# Designing a minibinder against an isochorismatase family protein

The target is an isochorismatase family protein from Actinomycetes.

Target sequence: MGGVRGYPEIAQRADQATQVFTKVYASVFAGTGLEAWLRESNIDTITLTGFMTNNCVIGSVAAAEPLGFNVEVLSDATGAINIANEAGSASAQQIHETLMTLLHSNWAAVSTTDQWLSALNSGSALAGSNLIVSAAQGHEQYQR

Starting binder: MKKKLKEIPESYKNKALILTTGKRIRKKFKNPLEAYETLDEYAKDMIRIAKEEYGVDDPIVKEYRKKIKEDIKEIKKNN

A model of the two together, with the target as the first chain:
């Protein structure tokens, strides 16, 4: 039994700047009403923190793209876990670093918290890379 | 107040900070201290969730939170 039934009046909290939502899918958007709440408030950018890089973070980034939100990910405030199964294995560090690189190349601006707070205070935009630049730099670094 | 506060940058109004594991979101920060205090709350929840749901005392998240708390102290000291 999810917490959704216990939190229908969260939008009626006095400050309205903070919301607690119930999430049953990897994405923060699926089944939550979060998109409507963000658009109602003229939010155009979401900044993701928390666990797990390999689940809720990537799921939320993927959902945000078709919805038109700019996405930021705080690399030092997210984390992955070690995973092993019939398809293979990877350490938390390998998973996290790989996913931060992939997200920064196309779907999100990946930054540290310090960079994010600096940009927030100065009004500067956080920019991701793009696939052309990222691939060229990757080719240079891992020359074949 | 020692000095008039600058007008708050638009980035404070158009961004929402989300804690994916704790199912929390915060928007419309009034000043840098609110953003830092929100990150402190989120890190506290991450530490709790790591221990409760994954059985992990995560030193990386603990060190992150320590840094955030130091930054909060510095902001309060200078303002």
């Amino acid at each position: 039994m999810g917490g959704v039934r216990g939190y229908p009046e969260i939008a009626q909290r006095a400050d309205q700047a903070t919301q607690v939502f119930t999430k049953v899918y990897a994405s923060v958007f699926a089944g939550t009403g979060l998109e409507a709440w963000l658009r109602e408030s003229n939010i155009d950018t979401i900044t993701l923190t928390g666990f797990m890089t390999n689940n809720c973070v990537i799921g939320s980034v993927a959902a945000a793209e078709p919805l038109g939100f700019n996405v930021e990910v705080l690399s030092d405030a997210t984390g992955a876990i070690n995973i092993a199964n019939e398809a293979g294995s990877a350490s938390a560090q390998q998973i996290h670093e790989t996913l931060m690189t992939l997200l920064h190349s196309n779907w999100a601006a990946v930054s540290t918290t310090d960079q994010w707070l600096s940009a927030l205070n100065s009004g500067s935009a956080l920019a991701g890379s793009n696939l052309i630049v990222s691939a060229a730099q990757g080719h240079e670094q891992y020359q074949r | 107040m020692k000095k008039k506060l600058k007008e708050i940058p638009e980035s404070y109004k158009n961004k929402a900070l989300i804690l994916t594991t704790g199912k929390r979101i915060r928007k419309k920060f009034k000043n840098p201290l609110e953003a830092y205090e929100t990150l402190d709350e989120y890190a506290k929840d991450m530490i709790r969730i790591a221990k409760e749901e994954y059985g992990v005392d995560d030193p990386i998240v603990k060190e992150y939170r320590k840094k955030i708390k130091e930054d909060i102290k510095e902001i309060k000291k200078n303002n």

All structures here are computed, and every effect on binding is a prediction rather than a measurement.

1. Lys13Arg/Leu39Gln in the binder is predicted to diminish binding sharply. Binder Leu39 originally rests against target Trp116 and Leu117, while Lys13 only grazes target Ile43. The candidate cannot be placed reliably on the target. A polar glutamine in that hydrophobic patch is a plausible cause, and the starting binder remains the working design.

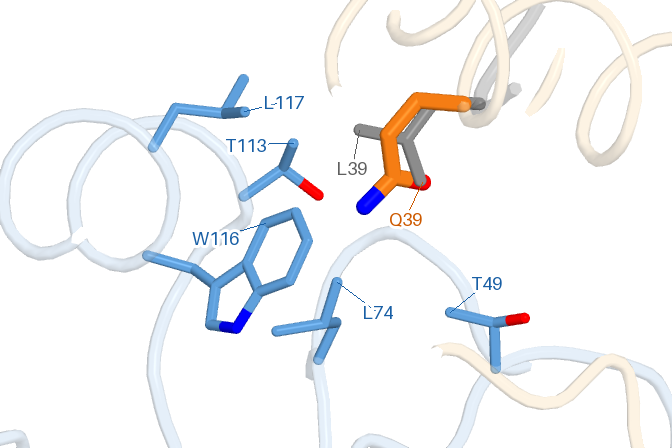
Leu39Gln near target Trp116 and Leu117, with the old side chain gray, the new one orange and target residues blue. Dashes in these pictures mark polar contacts in a single prediction; the text counts only contacts that most of the models share.

2. Lys13Asp/Arg24Trp is inferior by the score. Aspartate loses the faint contact with target Ile43, and tryptophan reaches target Ile10 where arginine only brushed Gln19. Next door, binder Ile25 loses target Leu38, so the bulky ring may unsettle the binder's second strand.

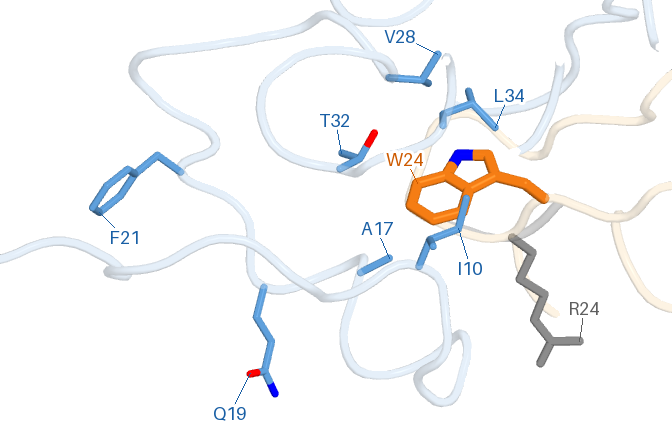
Arg24Trp with target Ile10, Gln19 and Phe21.

3. Ser11Phe/Ile25Met is predicted to diminish binding. The phenylalanine settles on target Gly123. Methionine keeps the second strand's backbone hydrogen bond to target Gln19 and its packing on target Phe21, Leu34 and Trp37, but misses Leu38. A branched side chain may suit this pocket better, although either change could be responsible.

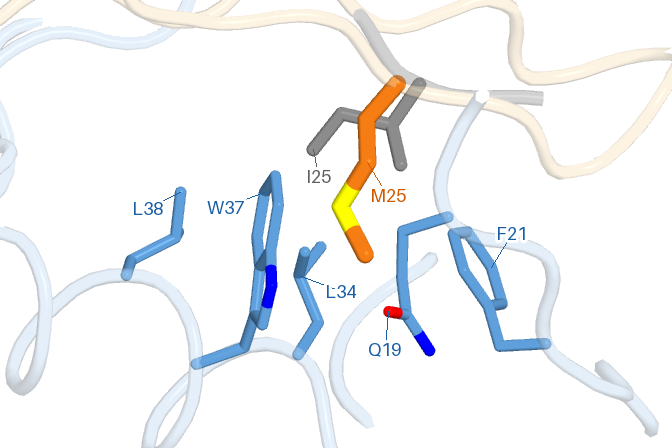
Ile25Met among target Phe21, Leu34, Trp37 and Leu38.

4. Lys15Gln/Leu39Ile is far inferior by the score, and no dependable model of the complex emerges. Glutamine removes the charge behind the first strand's salt bridge to target Glu72, while isoleucine reshapes the side chain facing target Trp116 and Leu117. Both candidates that replace binder Leu39 fare badly, which suggests that its shape matters, though neither isolates it.

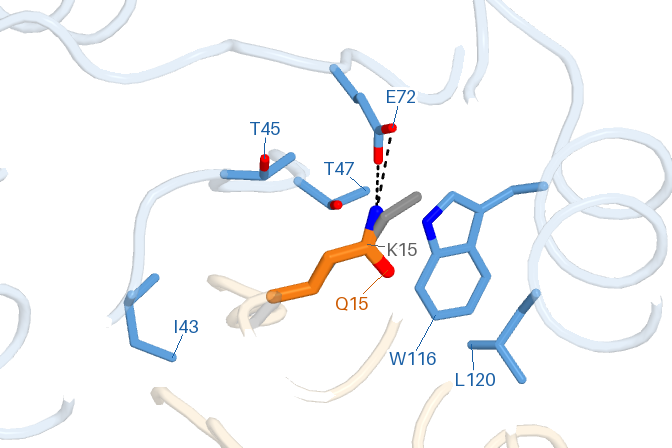
Lys15Gln beside target Thr45 and Glu72.

5. Arg24Val/Pro32Asn is predicted to boost binding greatly and becomes the working design. In the binder's first helix, proline hardly reached target Asn121, whereas asparagine hydrogen-bonds to it and lies against target Leu120. Valine only skims target residues 18 to 21, but it generally favors strands. The new bond and a steadier strand may both contribute.

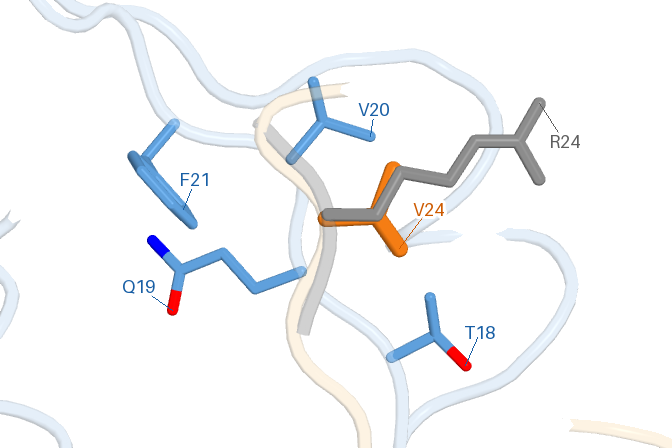
Arg24Val alongside target Thr18, Gln19, Val20 and Phe21.

6. With Asn14Met/Tyr42Gln, the candidate is far inferior by the score. Methionine preserves the backbone bonds to target Asp44 and Thr45, and binder position 42 remains in marginal contact with target Thr49. These contacts do not explain the drop, though elsewhere binder Lys23 loses its backbone bond and packing with target Phe21.

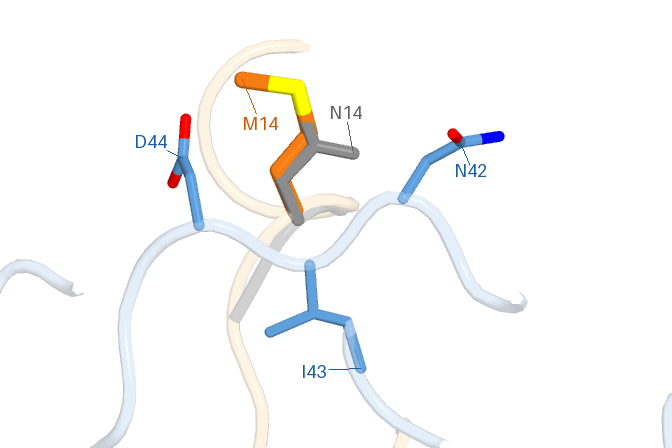
Asn14Met near target Asn42, Ile43 and Asp44.

7. Lys28Trp/Met46Thr greatly diminishes predicted binding. From the first helix, binder Met46 spans target Gly50, Phe51, Ala77 and Thr78, but the shorter threonine reaches only the first two. Tryptophan finds no lasting partner where lysine grazed target Ser41. Losing the bridge between two target loops is a likely part of the cost.

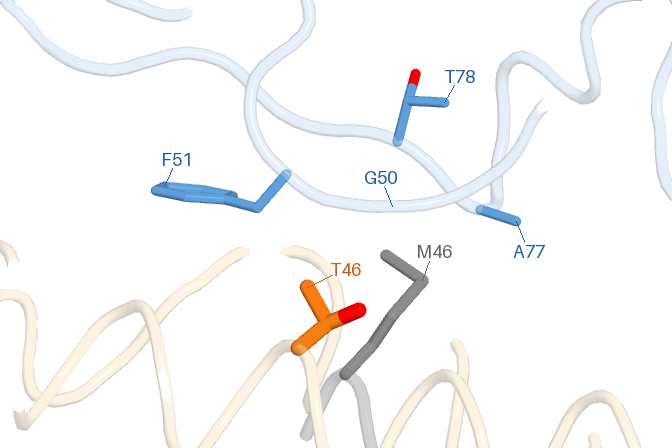
Met46Thr facing target Gly50, Phe51, Ala77 and Thr78.

8. Ile25Lys/Arg26Val is superior by the score and is carried forward. Binder Val26 takes over from Ile25, bonding to the backbone of target Gln19 and nestling against target Leu34 and Trp37, while Lys25 makes little contact. Binder Val24 likewise replaces Lys23 in pairing with target Phe21. The strand appears to slip by one residue, keeping a branched hydrophobic group in the pocket and the charge outside.

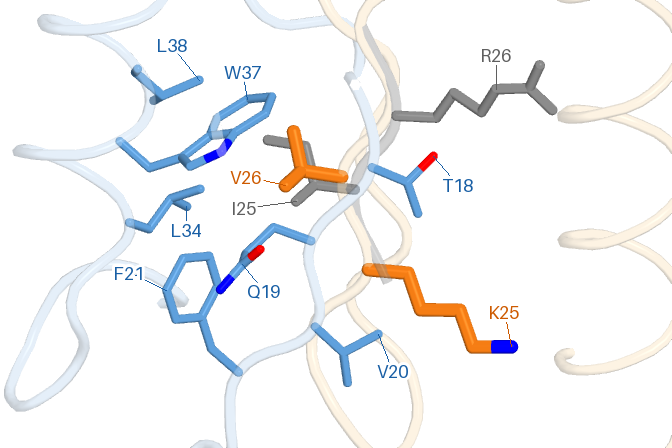
Ile25Lys/Arg26Val with target Gln19, Phe21, Leu34 and Trp37.

9. Thr20Met/Ile60Ser leaves the score about level and is not kept. In the loop after the first strand, methionine adds packing on target Leu48, Cys56 and Val57, but neighboring binder Thr21 lets go of target Phe51. Serine trades packing on target Asp76 for a hydrogen bond to its backbone. The gains and losses may cancel.

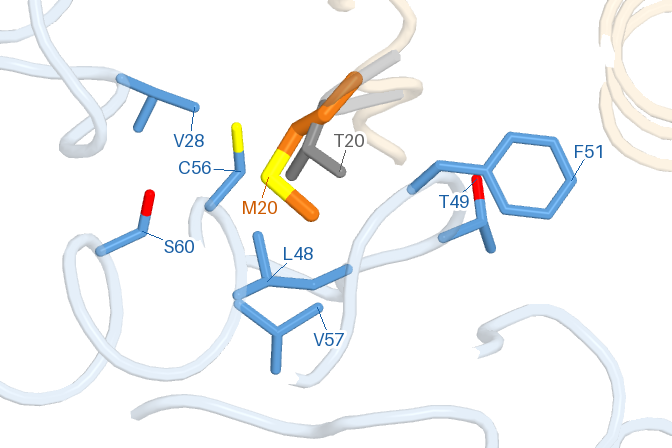
Thr20Met among target Val28, Leu48, Cys56 and Val57.

10. Lys23Tyr/Val56Ala makes little difference to predicted binding, so the working design stands. Tyrosine only brushes target Val20, which lysine leaned on, and alanine loses valine's contact with target Phe51. These two loop contacts seem dispensable, or else are offset as binder Thr20 picks up target Cys56.

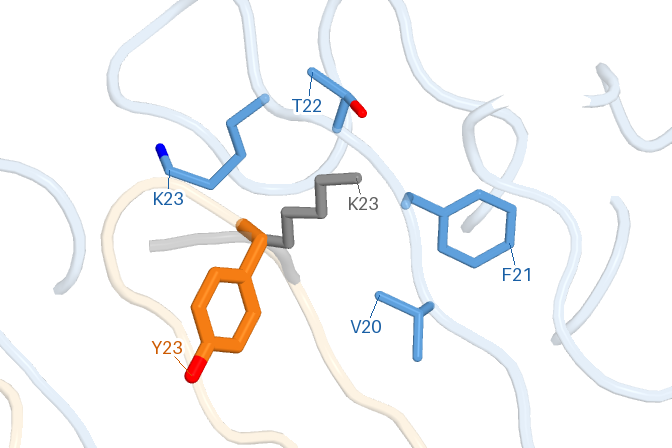
Lys23Tyr beside target Val20, Phe21 and Lys23.

11. Phe29Lys/Tyr54Ile is predicted to diminish binding substantially. Lysine still lies against target Trp116, though without an aromatic face. Binder Tyr54 covered target Phe51, Met52 and Ile81, and isoleucine retains only Ile81. Broad rings probably suit these hydrophobic surfaces, but their separate contributions are unknown.

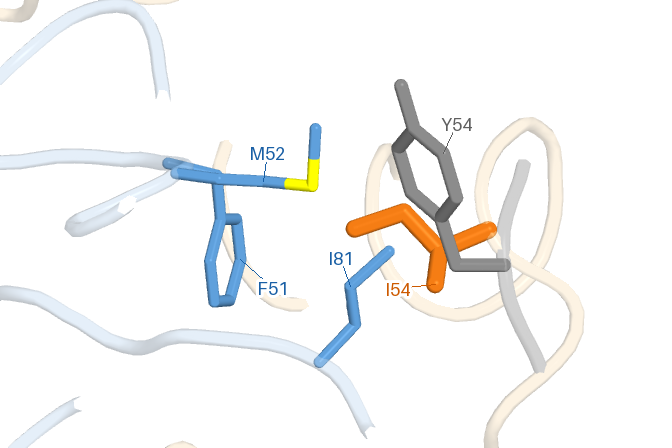
Tyr54Ile with target Phe51, Met52 and Ile81.

12. Tyr12Asp/Lys28Met is inferior to the working design by the score. Binder Tyr12 lies across target Trp116, Ala119, Leu120 and Gly123 and hydrogen-bonds to the backbone of target Ser124. The small, charged aspartate gives up nearly all of this, which is the likelier cost. Methionine gains packing, including on target Trp37, but drops a hydrogen bond to target Ser41.

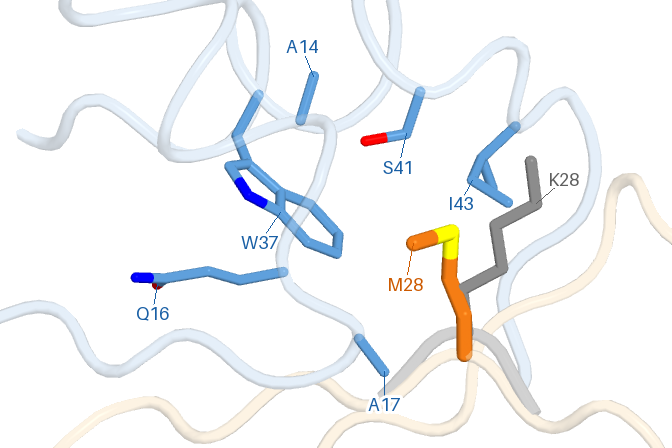
Lys28Met near target Ala17, Trp37, Ser41 and Ile43.

13. Ala16Ser/Val61Lys scores about the same and is set aside. Serine keeps the first strand's backbone bonds to target Thr45 and Thr47 and its contact with target Ile43, so another small residue seems to fit. From the second helix, lysine adds a hydrogen bond to the backbone of target Thr78 without evident net benefit.

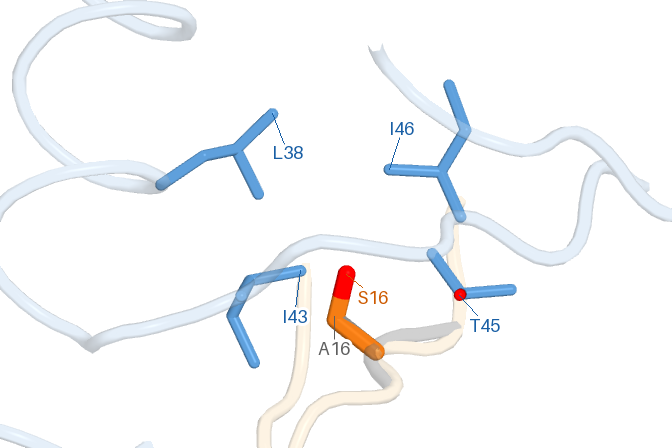
Ala16Ser beside target Ile43, Thr45 and Ile46.

14. Leu19Ser/Tyr64Thr is predicted to boost binding, and both changes join the working design. In the second helix, threonine gives up tyrosine's contact with target Ala77 but hydrogen-bonds to both the side chain and backbone of target Asp76. A compact hydroxyl-bearing residue plausibly suits this acidic loop. Serine scarcely meets target Thr49, yet may contribute indirectly, since nearby binder Gly22 gains a bond to target Lys23.

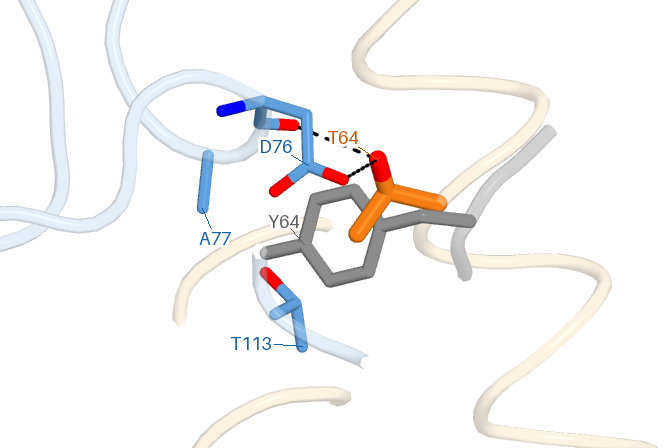
Tyr64Thr with target Asp76, Ala77 and Thr113.

15. After Tyr12Gln/Thr20Val, predicted binding is essentially unchanged, and the pair is dropped. Glutamine, unlike the earlier aspartate, keeps the bond to target Ser124 and the packing on target Leu120 and Gly123, suggesting that a ring is optional here. Valine loses threonine's side-chain hydrogen bonds but preserves backbone pairing with target Thr49.

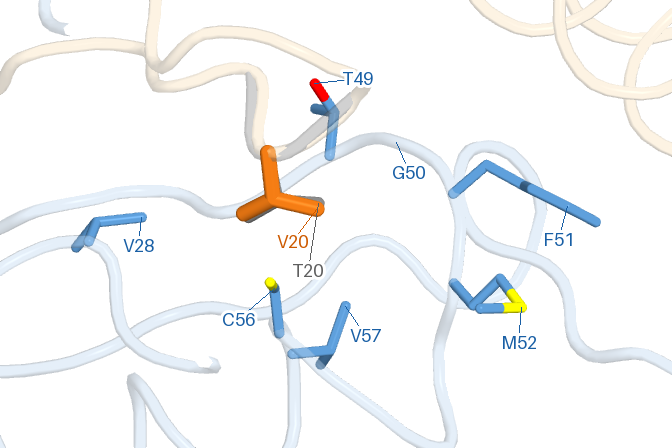
Thr20Val among target Val28, Thr49, Gly50 and Cys56.

16. Asn14Tyr/Lys28Leu is on a par with the working design and does not replace it. Tyrosine keeps the backbone bonds to target Asp44 and Thr45, and leucine keeps the one to target Ala17 while exchanging a bond to target Ser41 for packing on Trp37. Reliance on the backbone may explain this tolerance.

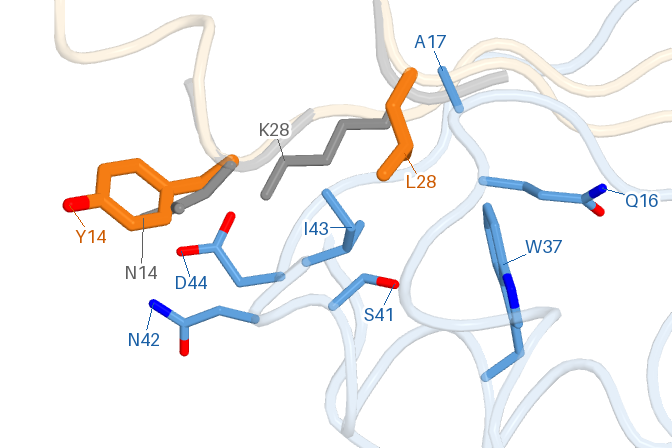
Asn14Tyr/Lys28Leu with target Ala17, Trp37, Asn42 and Asp44.

17. Ile18Leu/Lys23Arg is neutral by the score and is not adopted. Leucine maintains strand pairing with target Thr47 and Thr49 and stays against target Leu48, swapping Ile46 for Val28 and Leu34, apparently an even hydrophobic trade. Arginine holds on to target Val20 and adds Thr22.

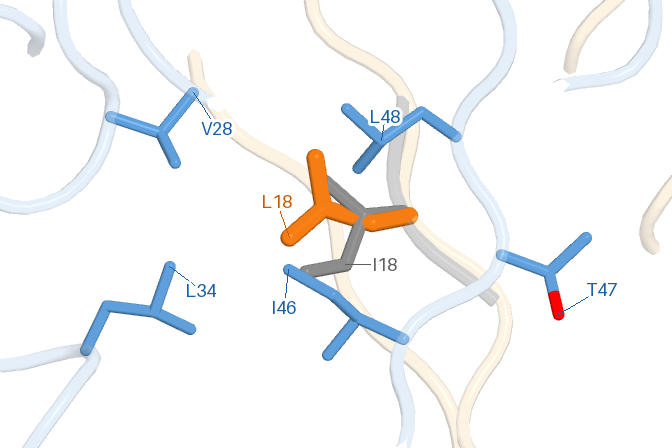
Ile18Leu among target Val28, Leu34, Ile46 and Leu48.

18. Asn14Tyr/Met46Leu leaves predicted binding roughly where it was and is not retained. Tyrosine again reproduces asparagine's contacts. Leucine loses target Ala77 but still reaches target Gly50, Phe51 and Thr78. It therefore spans both loops, which may be why this candidate holds up where the one with threonine does not.

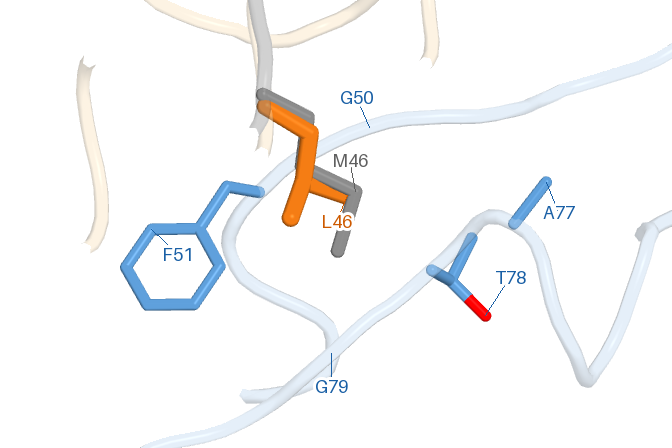
Met46Leu facing target Gly50, Phe51, Ala77 and Thr78.

The best design overall is candidate 14, which carries Leu19Ser/Arg24Val/Ile25Lys/Arg26Val/Pro32Asn/Tyr64Thr. It is far superior to the start by the score, and its interface is modeled with confidence.

Final binder: MKKKLKEIPESYKNKALISTTGKVKVKKFKNNLEAYETLDEYAKDMIRIAKEEYGVDDPIVKETRKKIKEDIKEIKKNN

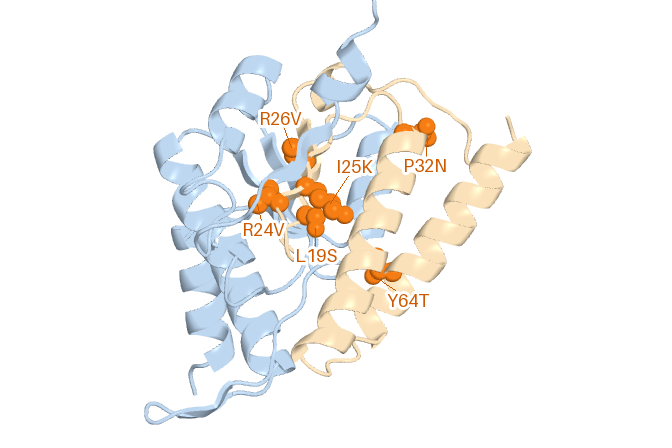
The final complex, with the target pale blue, the binder pale orange and the side chains that differ from the start as orange spheres.

The predictions favor a binder that pairs two strands with the target. Binder residues 14 to 20 follow target residues 44 to 49, with a small side chain at binder position 16, an aliphatic one at 18, and Lys15 opposite target Glu72. On the second strand, branched Val24 and Val26 face the hydrophobic patch of target Phe21, Leu34 and Trp37.

Around these strands, the models favor hydrophobic cover: binder Leu39 and Phe29 on target Trp116, and Tyr54 plus methionine or leucine at 46 on target Phe51. Polar partners complete the interface, with binder Asn32 bonding to target Asn121, binder Thr64 to target Asp76, and tyrosine or glutamine at binder position 12 reaching target Ser124.

Because the changes come in pairs, each single-position preference is an inference. With that caveat, the predictions argue against replacing binder Leu39 or Tyr42, putting threonine at 46 or aspartate at 12, and removing the rings at 29 and 54. They also give little reason to add bulk merely to touch more of the target.